A minibinder for a Rhabditida metalloendopeptidase

How can a small protein cover a surface that is partly oily and partly charged? This site on a metalloendopeptidase from Rhabditida is mostly helical, with leucines, isoleucines, valines and tyrosines set among arginines and glutamates. Burying nonpolar groups is generally favorable, but stripping water from a charge is costly unless it finds a partner.

The target sequence, possibly one domain of the enzyme: MLEANEKRTCIVRRIVQHELLHVIGLWHEHMRHDRDDYIKIHYENVRENHLNQNFRKLSPSEVTTYNVPYDYRSVMHYGARAFTKNGKITIETLDPKFQDIIGKSEGATPSDYRKVCEIYS

The starting binder, 93 residues in four helices: SLERMRRLLIQYLDMLLRIVDEEDEEYKRTTKEHGLKNPERDRKMADAVSKIKTELRKFKKRVKNKELSEKELIDISENPEEWLKKFLKKVLQ

In silico complex, binder last:
């Protein structure tokens, strides 16, 4: 199942961008200190050994949010079922239009690159 | 067949090399466009890109030289994106 197609190319590009943005200091979007204004975490559905490691909020010194709005389309945003132990959603968007969008972006957004600026400014 | 799997994996690795180059160029374009040049960040990106390309080329050579086992080829062919995630995390660690 290695055959190339446009869907695979988009998935692969997202994976590459995601890892490169981590190298330069971007964290997962759902870990923003203001994330609770945008998402609800269903802790009861998260695998226990991932609760603190993958779902904690980061301090402002660990993540840049200054003047950059929360971006459901961020290449750094987890999908709806990230680390689920039972197949149920772990991340609910408070704006329901984005529930099927999180974790599926095709690549970095302008907001992702603006956050890079804030980290190094 | 195993030979077809090798050929397709080589094509997949060539696509990865192209994508890594494209993302490096997009990073450079975006940072220049927004006046965001930063030597430490730019060096970290360049080092990561170089490491990824070096290791992809090494892996491609192993595939060309038939150095992967049948099990490895099948495992990668069944879920190449999971292989890619693990590969990148290992290389960038």
């Amino acid at each position: 199942m290695l055959e190339a197609n446009e869907k695979r190319t988009c998935i692969v590009r997202r994976i590459v961008q995601h890892e490169l943005l981590h190298v330069i200091g971007l964290w997962h979007e759902h870990m923003r200190h203001d994330r609770d204004d945008y998402i609800k975490i269903h802790y009861e559905n998260v695998r226990e050994n991932h609760l603190n490691q993958n779902f904690r909020k980061l301090s402002p010194s660990e993540v840049t949010t200054y003047n950059v709005p929360y971006d459901y389309r961020s290449v750094m945003h987890y999908g709806a079922r990230a680390f689920t132990k039972n197949g149920k959603i772990t991340i609910e968007t408070l704006d329901p239009k984005f529930q099927d969008i999180i974790g599926k972006s095709e690549g970095a957004t302008p907001s992702d690159y603006r956050k890079v600026c804030e980290i190094y400014s | 067949s195993l030979e077809r799997m090798r050929r397709l994996l080589i094509q997949y690795l060539d696509m990865l090399l192209r994508i890594v180059d494209e993302e490096d160029e997009e990073y450079k374009r975006t940072t220049k466009e927004h006046g965001l040049k930063n030597p430490e960040r730019d060096r970290k990106m360049a080092d990561a890109v170089s490491k990824i390309k070096t290791e992809l080329r090494k892996f491609k050579k192993r595939v060309k030289n038939k150095e992967l086992s049948e099990k490895e080829l099948i495992d990668i062919s069944e879920n190449p994106e999971e292989w890619l995630k693990k590969f990148l995390k290992k290389v960038l660690q």

All structures here are computed, and every outcome comes from scoring the modelled interface rather than from measurement. Each mutant is built on, and compared with, the current lead, meaning the best design so far. All substitutions are in the binder.

Mutant 1. What happens with p.Leu16Val and p.Arg41Pro? Prediction: the pair is strongly advantageous and becomes the current lead. In helix 1, Leu16 rests on target Val12, which the smaller valine only grazes, while binder Val20 gains contact with target Val16. Early in helix 2, Arg41 meets target Ile24, Val116 and Tyr120; proline keeps Ile24 and Tyr120. A compact, uncharged ring may suit this nonpolar patch, though the two substitutions share the credit.

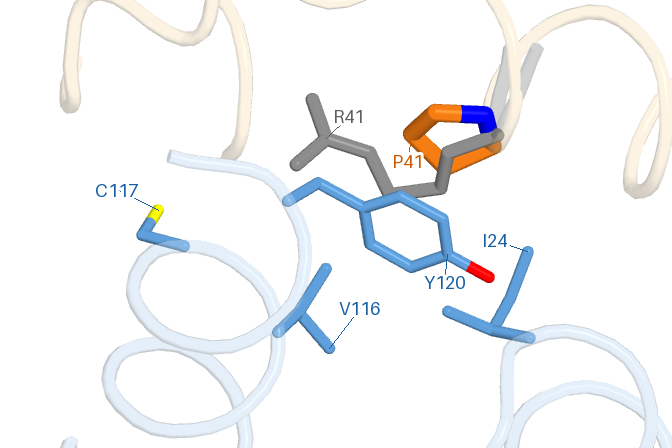
Close-up of p.Arg41Pro by target Ile24, Val116, Cys117 and Tyr120, with the old side chain gray, the new one orange and target residues blue. Only one of the repeated predictions is pictured each time, with dashes for its possible hydrogen bonds; the text follows the consensus of the predictions, so the two can differ.

Mutant 2. How do p.Leu36Thr, p.Ser77Asp and p.Leu88Tyr fare? Prediction: they are inferior by the score. In the loop, threonine gives up Leu36's contact with target Tyr120. Asp77 in helix 3 trades a backbone hydrogen bond with target Met1 for a bond to the backbone of target Leu2. Tyr88 in helix 4 retains leucine's partners, target Val16 and Glu19, but binder Lys89 loses its salt bridge to that glutamate. Either loss could contribute.

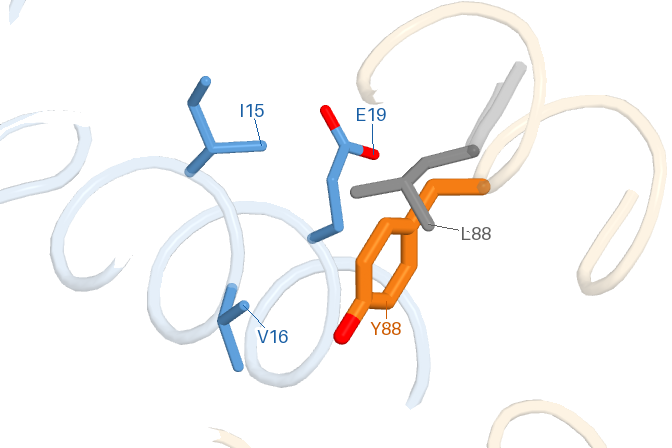
Close-up of p.Leu88Tyr with target Ile15, Val16 and Glu19.

Mutant 3. What follows from p.Pro41Arg, p.Asn79Glu and p.Lys90Arg? Prediction: the combination is damaging. Positions 79 and 90 have no lasting target contact before or after, so suspicion falls on position 41. Arginine regains target Val116, yet the design does worse, suggesting that proline's shape or rigidity matters more than extra reach.

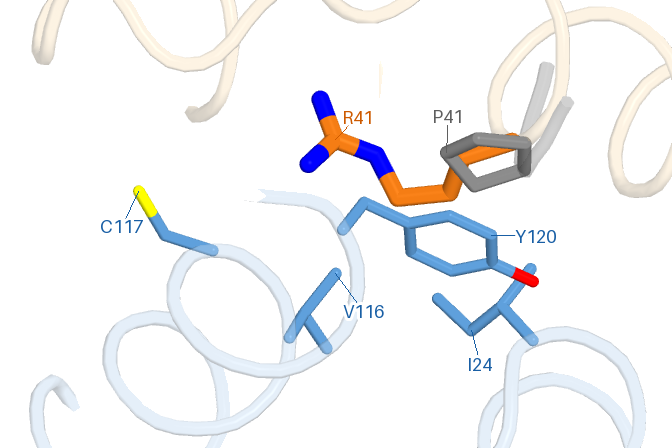
Close-up of p.Pro41Arg with target Ile24, Val116, Cys117 and Tyr120.

Mutant 4. What is the effect of p.Tyr12Phe and p.Glu81Lys? Prediction: both are tolerated, with no gain to carry forward. Of Tyr12's partners, target Leu2, Arg8 and Val12, phenylalanine keeps just Val12. In helix 4, Lys81 loses glutamate's salt bridge to target Arg8 and touches only target Ile11. That bridge therefore appears dispensable.

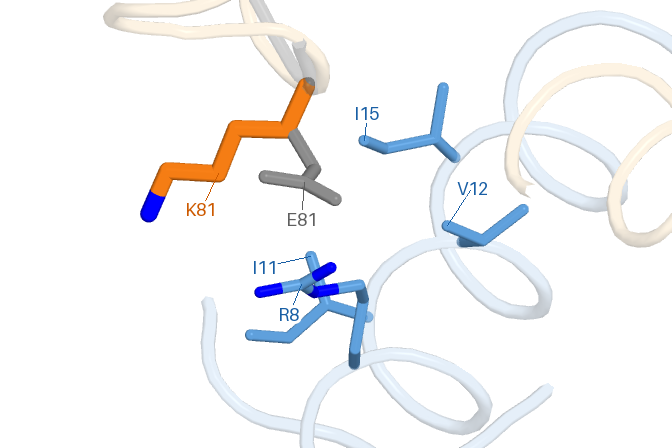
Close-up of p.Glu81Lys with target Arg8, Ile11, Val12 and Ile15.

Mutant 5. Where do p.Ile19Leu, p.Pro80Val and p.Glu81Arg take the design? Prediction: it is far inferior by the score, and the binder shifts on the target. In helix 1, Leu19 keeps target Val12 and Arg13 but exchanges target Val16 for Thr9. Val80 touches target Leu2, as proline does, while Arg81 abandons target Arg8, Ile11 and Ile15 for Leu2. With the whole pose moving, no single cause stands out.

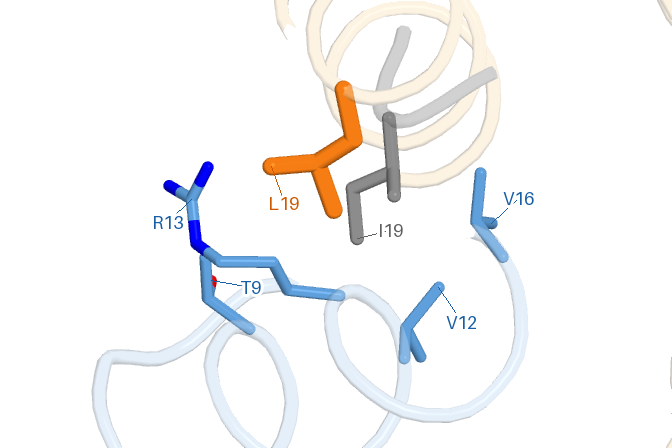
Close-up of p.Ile19Leu with target Thr9, Val12, Arg13 and Val16.

Mutant 6. What comes of p.Tyr12Thr, p.Asn38His and p.Leu88Tyr? Prediction: the set is severely damaging. Thr12 hydrogen-bonds to target Arg8 but forfeits the ring's packing, including on target Val12. In the loop, His38 still touches target Tyr120 but lacks asparagine's hydrogen bond to its backbone. Tyr88 again keeps leucine's partners, so the visible losses lie chiefly at the other two positions.

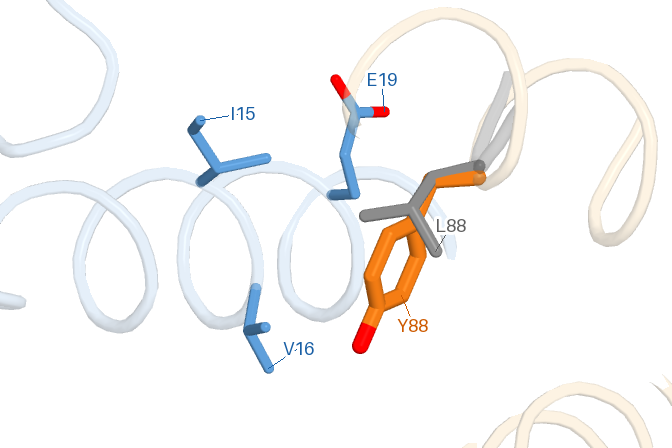
Close-up of p.Leu88Tyr with target Ile15, Val16 and Glu19.

Mutant 7. How does the interface respond to p.Arg4Gln, p.Glu26Arg and p.Lys44Glu? Prediction: the changes are damaging. Gln4 drops the salt bridge to target Glu3. Arg26 lies against target Tyr113, which glutamate only brushes, but brings positive charge near target Arg13. In helix 2, Glu44 loses lysine's hydrogen bond to target Tyr120. Repulsion and the missing hydrogen bond are both plausible costs.

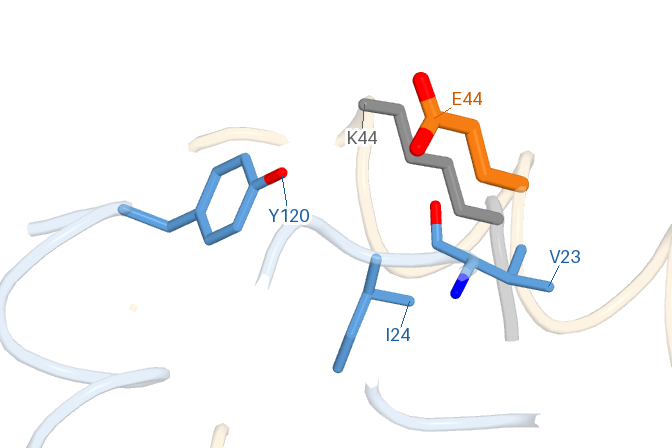
Close-up of p.Lys44Glu with target Val23, Ile24 and Tyr120.

Mutant 8. What about p.Leu9Ile, p.Asn38Tyr and p.Glu78Val? Prediction: this mutant is inferior by the score. Ile9 loosens the contact with target Leu2, and position 78 stays marginal to target Met1. Tyr38 moves to target Cys117, giving up the hydrogen bond to the backbone of target Tyr120, and binder Leu36 also leaves Tyr120. The loop may need a small polar residue to stay seated.

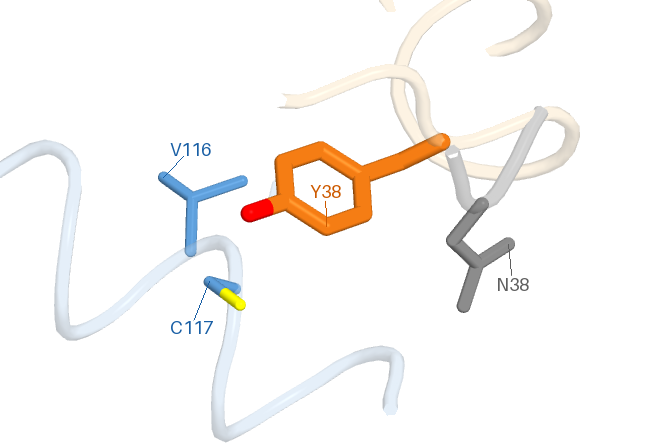
Close-up of p.Asn38Tyr with target Val116 and Cys117, the old binder laid onto the new pose.

Mutant 9. What results from p.Glu22Asp, p.Pro41Met and p.Lys44His? Prediction: the damage is large. The shorter Asp22 loses glutamate's salt bridge to target Arg13, and binder Glu23 loses its bridge too. His44 no longer hydrogen-bonds to target Tyr120. Met41 adds target Val116 to proline's contacts, but evidently cannot offset these polar losses.

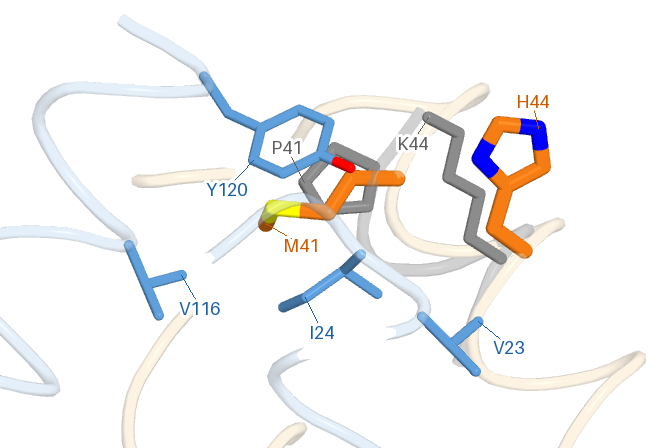
Close-up of p.Pro41Met and p.Lys44His with target Val23, Ile24, Val116 and Tyr120.

Mutant 10. How do p.Arg4Lys, p.Met45Ile and p.Leu84Met compare? Prediction: they are tolerated, and the current lead stands. Ile45 covers target Leu20 and Ile24 just as methionine does, so either nonpolar shape seems to serve. Lys4 loses the bridge to target Glu3, and Met84 withdraws from target Val12 and scarcely reaches Ile15. New contacts, such as binder Tyr27 with target Tyr113, may compensate.

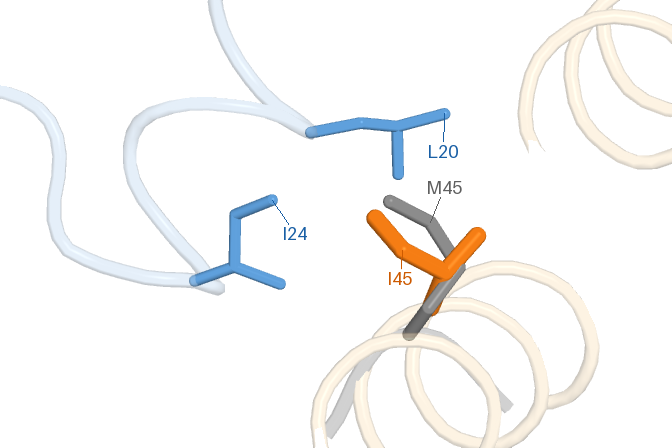
Close-up of p.Met45Ile with target Leu20 and Ile24.

Mutant 11. What do p.Tyr12Phe, p.Ser77Val and p.Leu88Ile bring? Prediction: the score is essentially level, so none is kept. Here Phe12 retains target Leu2, Arg8 and Val12, suggesting that the hydroxyl is optional. Ile88 preserves the packing on target Val16 and Glu19. Val77 stays on target Leu2 without the backbone hydrogen bond to target Met1, at no evident cost.

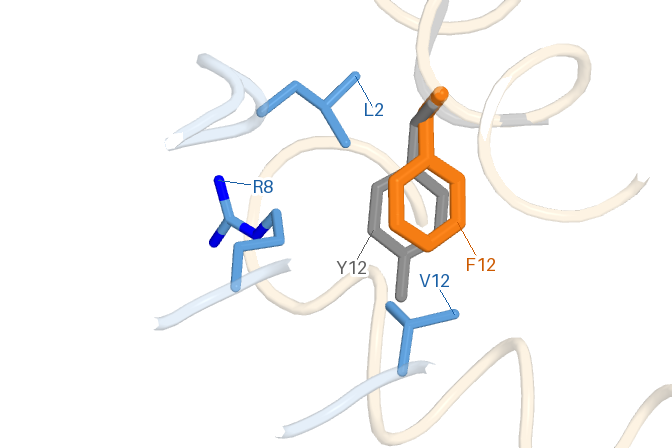
Close-up of p.Tyr12Phe with target Leu2, Arg8 and Val12.

Mutant 12. What happens with p.Arg6Ala, p.Val16Ile and p.Glu81Tyr? Prediction: the trio is superior by the score and becomes the current lead. Position 6 remains off the interface, and binder Ile16, like valine, only skims the target. Tyr81 gives up the salt bridge but keeps packing on target Arg8, Ile11 and Ile15, and adds target Val12. A broad ring over this largely aliphatic patch is the likeliest explanation, though it is not tested alone.

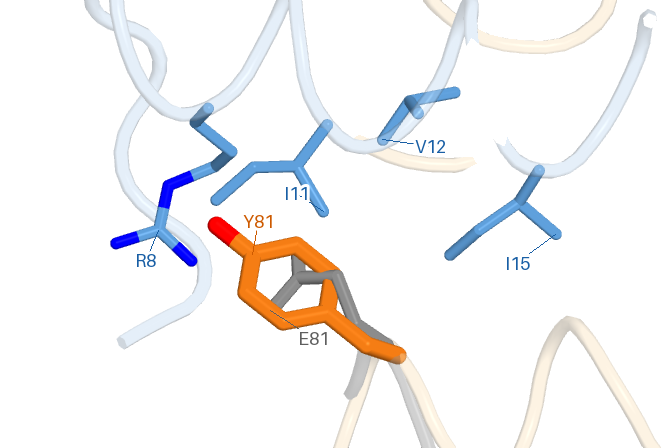
Close-up of p.Glu81Tyr with target Arg8, Ile11, Val12 and Ile15.

Mutant 13. How do p.Tyr12Phe, p.Ile19Met and p.Lys89Ile turn out? Prediction: they are tolerated but not adopted. Phe12 keeps target Val12 and releases Leu2; Met19 keeps target Val12 and Arg13 and releases Val16. Ile89 cannot form lysine's salt bridge to target Glu19, so this charge pair also seems nonessential.

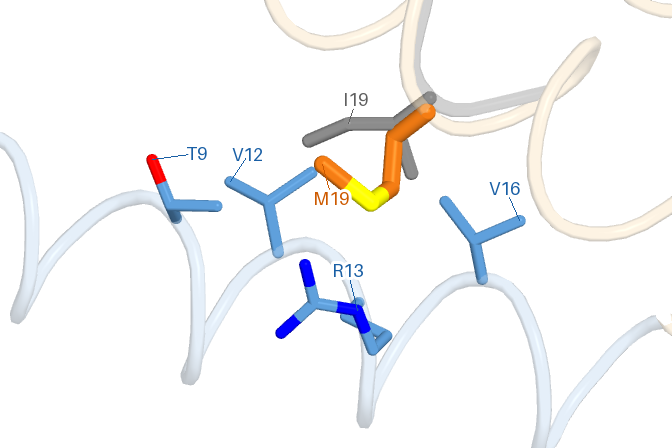
Close-up of p.Ile19Met with target Thr9, Val12, Arg13 and Val16.

Mutant 14. What is the outcome of p.Leu9Gln, p.Glu26Asp and p.Tyr81Val? Prediction: the mutant about matches the current lead, which stays. Gln9 leaves target Leu2, Asp26 loses a faint contact with target Tyr113, and Val81 retains only target Ile11. Gains by binder Tyr27 on target Tyr113 and binder Val49 on target Leu20 may balance this. Either way, a ring at position 81 is not obligatory.

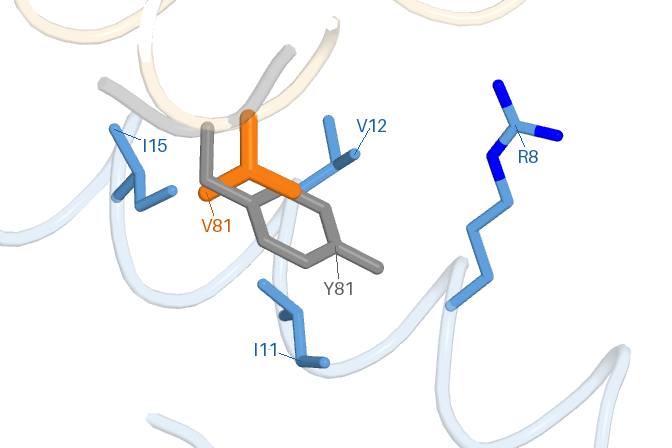
Close-up of p.Tyr81Val with target Arg8, Ile11, Val12 and Ile15.

Mutant 15. What follows from p.Lys44Leu and p.Ala48Glu? Prediction: the pair is heavily damaging, and no reliable bound arrangement emerges, so the new contacts are unknown. In the current lead, Lys44 hydrogen-bonds to target Tyr120 and Ala48 sits against target Val23. Leucine cannot make that bond, and glutamate would presumably crowd a charge against a nonpolar side chain.

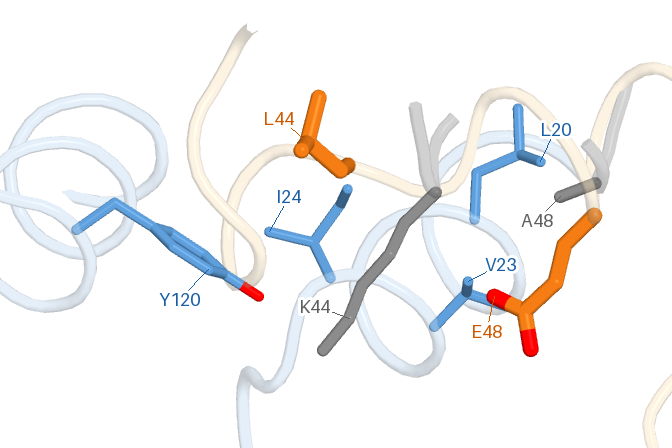
Close-up of p.Lys44Leu and p.Ala48Glu with target Leu20, Val23, Ile24 and Tyr120, the mutant laid onto the earlier design's pose.

Mutant 16. How does the design fare with p.Leu9Val, p.Pro41Asp and p.Tyr81Phe? Prediction: it is far inferior by the score. Val9 leaves target Leu2, a loss tolerated in mutant 14, and Phe81 keeps all of tyrosine's partners. Asp41 retains target Ile24 but loses target Tyr120, and binder Asn38 loses its hydrogen bond there. A carboxylate in this nonpolar patch is the main suspect.

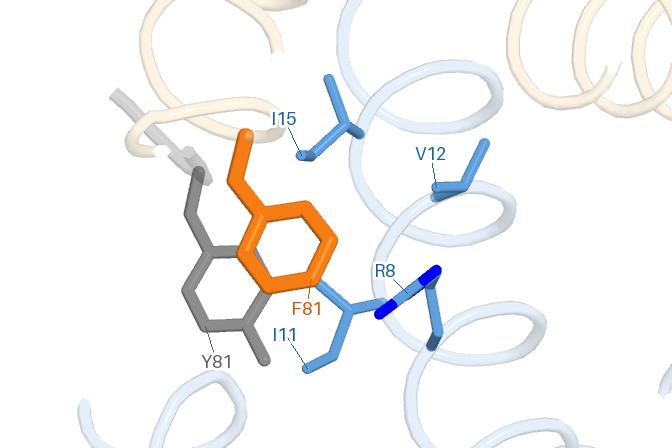
Close-up of p.Tyr81Phe with target Arg8, Ile11, Val12 and Ile15.

Mutant 17. What do p.Gln11Arg, p.Glu23Pro and p.Asp24Gly do? Prediction: together they are advantageous and become the current lead. Positions 11 and 24 make no sustained target contact in either form. Pro23 sheds glutamate's salt bridge to target Arg13 and hydrogen bond to target Gln17, merely resting on the latter. Further along, binder Glu26 and Tyr27 settle on target Tyr113, and binder Thr31 on target Cys117. Proline and glycine both disrupt helices, so they may let helix 1 bend toward this patch.

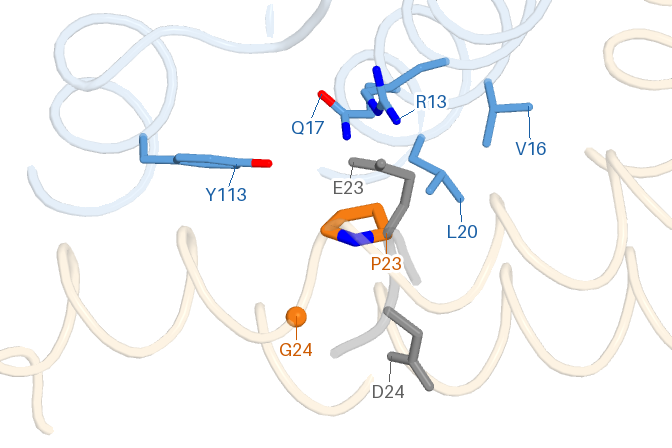
Close-up of p.Glu23Pro and p.Asp24Gly with target Arg13, Val16, Gln17, Leu20 and Tyr113.

Mutant 18. What is the effect of p.Arg29Ala, p.Asp47Asn and p.Lys64Gln? Prediction: all are tolerated, leaving the current lead in place. These positions in helices 1 and 2 do not engage the target before or after, which probably explains why removing their charges matters little.

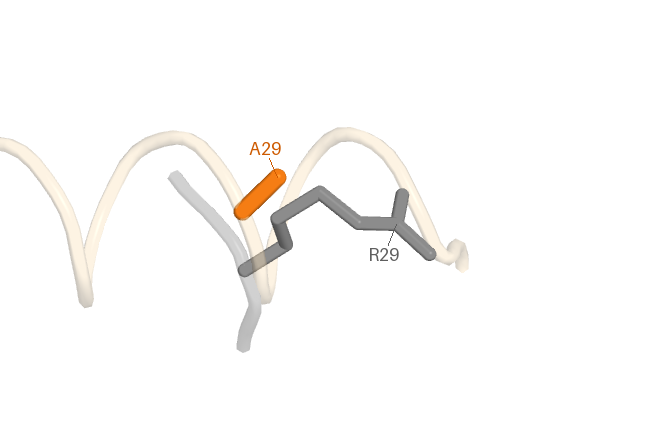
Close-up of p.Arg29Ala, with no target residue near enough to draw.

Mutant 19. And p.Arg29Ala and p.Asp47Asn with p.Glu70Asp? Prediction: the result is neutral, and nothing is carried forward. Position 70 in helix 3, like the other two, stays clear of the target with either side chain.

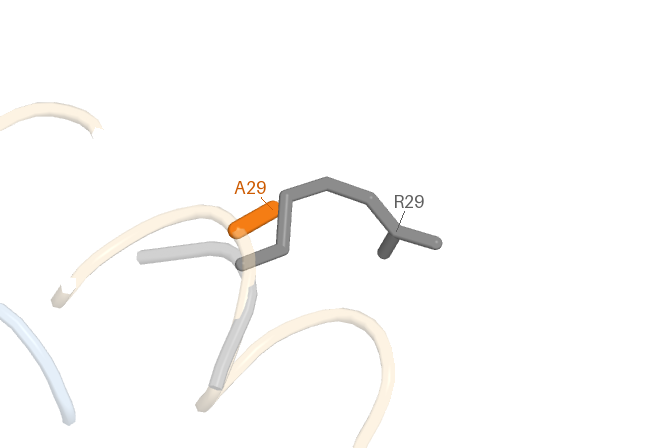
Close-up of p.Arg29Ala, again with no target residue within drawing range.

The best design overall is mutant 17, far superior to the start by the score and with a confidently predicted interface. It carries p.Arg6Ala, p.Gln11Arg, p.Leu16Ile, p.Glu23Pro, p.Asp24Gly, p.Arg41Pro and p.Glu81Tyr.

Its sequence: SLERMARLLIRYLDMILRIVDEPGEEYKRTTKEHGLKNPEPDRKMADAVSKIKTELRKFKKRVKNKELSEKELIDISENPYEWLKKFLKKVLQ

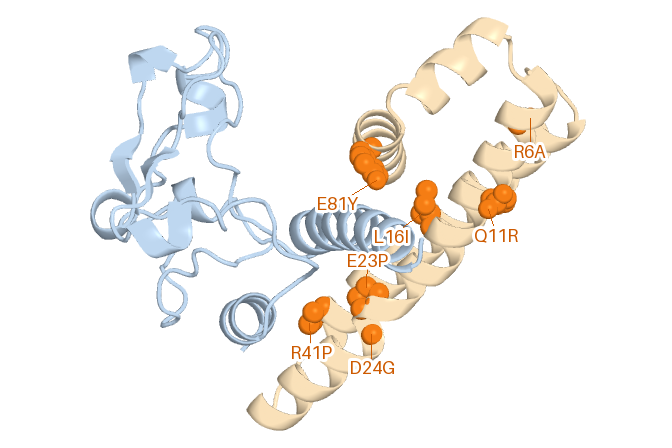
The whole final complex, with the target pale blue, the binder pale orange and side chains that differ from the start as orange spheres.

What, then, does this target want? Because the substitutions come in groups, each preference is an inference. The predictions favor nonpolar cover for target Val12, Ile15 and Val16: an aromatic ring at binder position 12, isoleucine or methionine at 19, and leucine or isoleucine at 88, supported by Met15 and Leu84. Tyrosine at 81 fits well but is replaceable. Over target Leu20 and Ile24, position 45 accepts methionine or isoleucine.

The predictions are most demanding around target Tyr120, favoring binder Leu36 and Pro41 for packing and Asn38 and Lys44 for hydrogen bonds; every mutant that replaces one of these in a lead after mutant 1 does worse. They also favor the Pro23 and Gly24 pairing, with helix 1 lying along target Tyr113 and Cys117. Binder Glu22 keeps a salt bridge to target Arg13, whereas those to target Glu3, Arg8 and Glu19 appear expendable.

The changes to avoid, on these predictions, are charge at binder positions 41 and 48, positive charge at 26 near target Arg13, a small polar residue at 12, tyrosine at 88, and anything that breaks the hydrogen bonds to target Tyr120.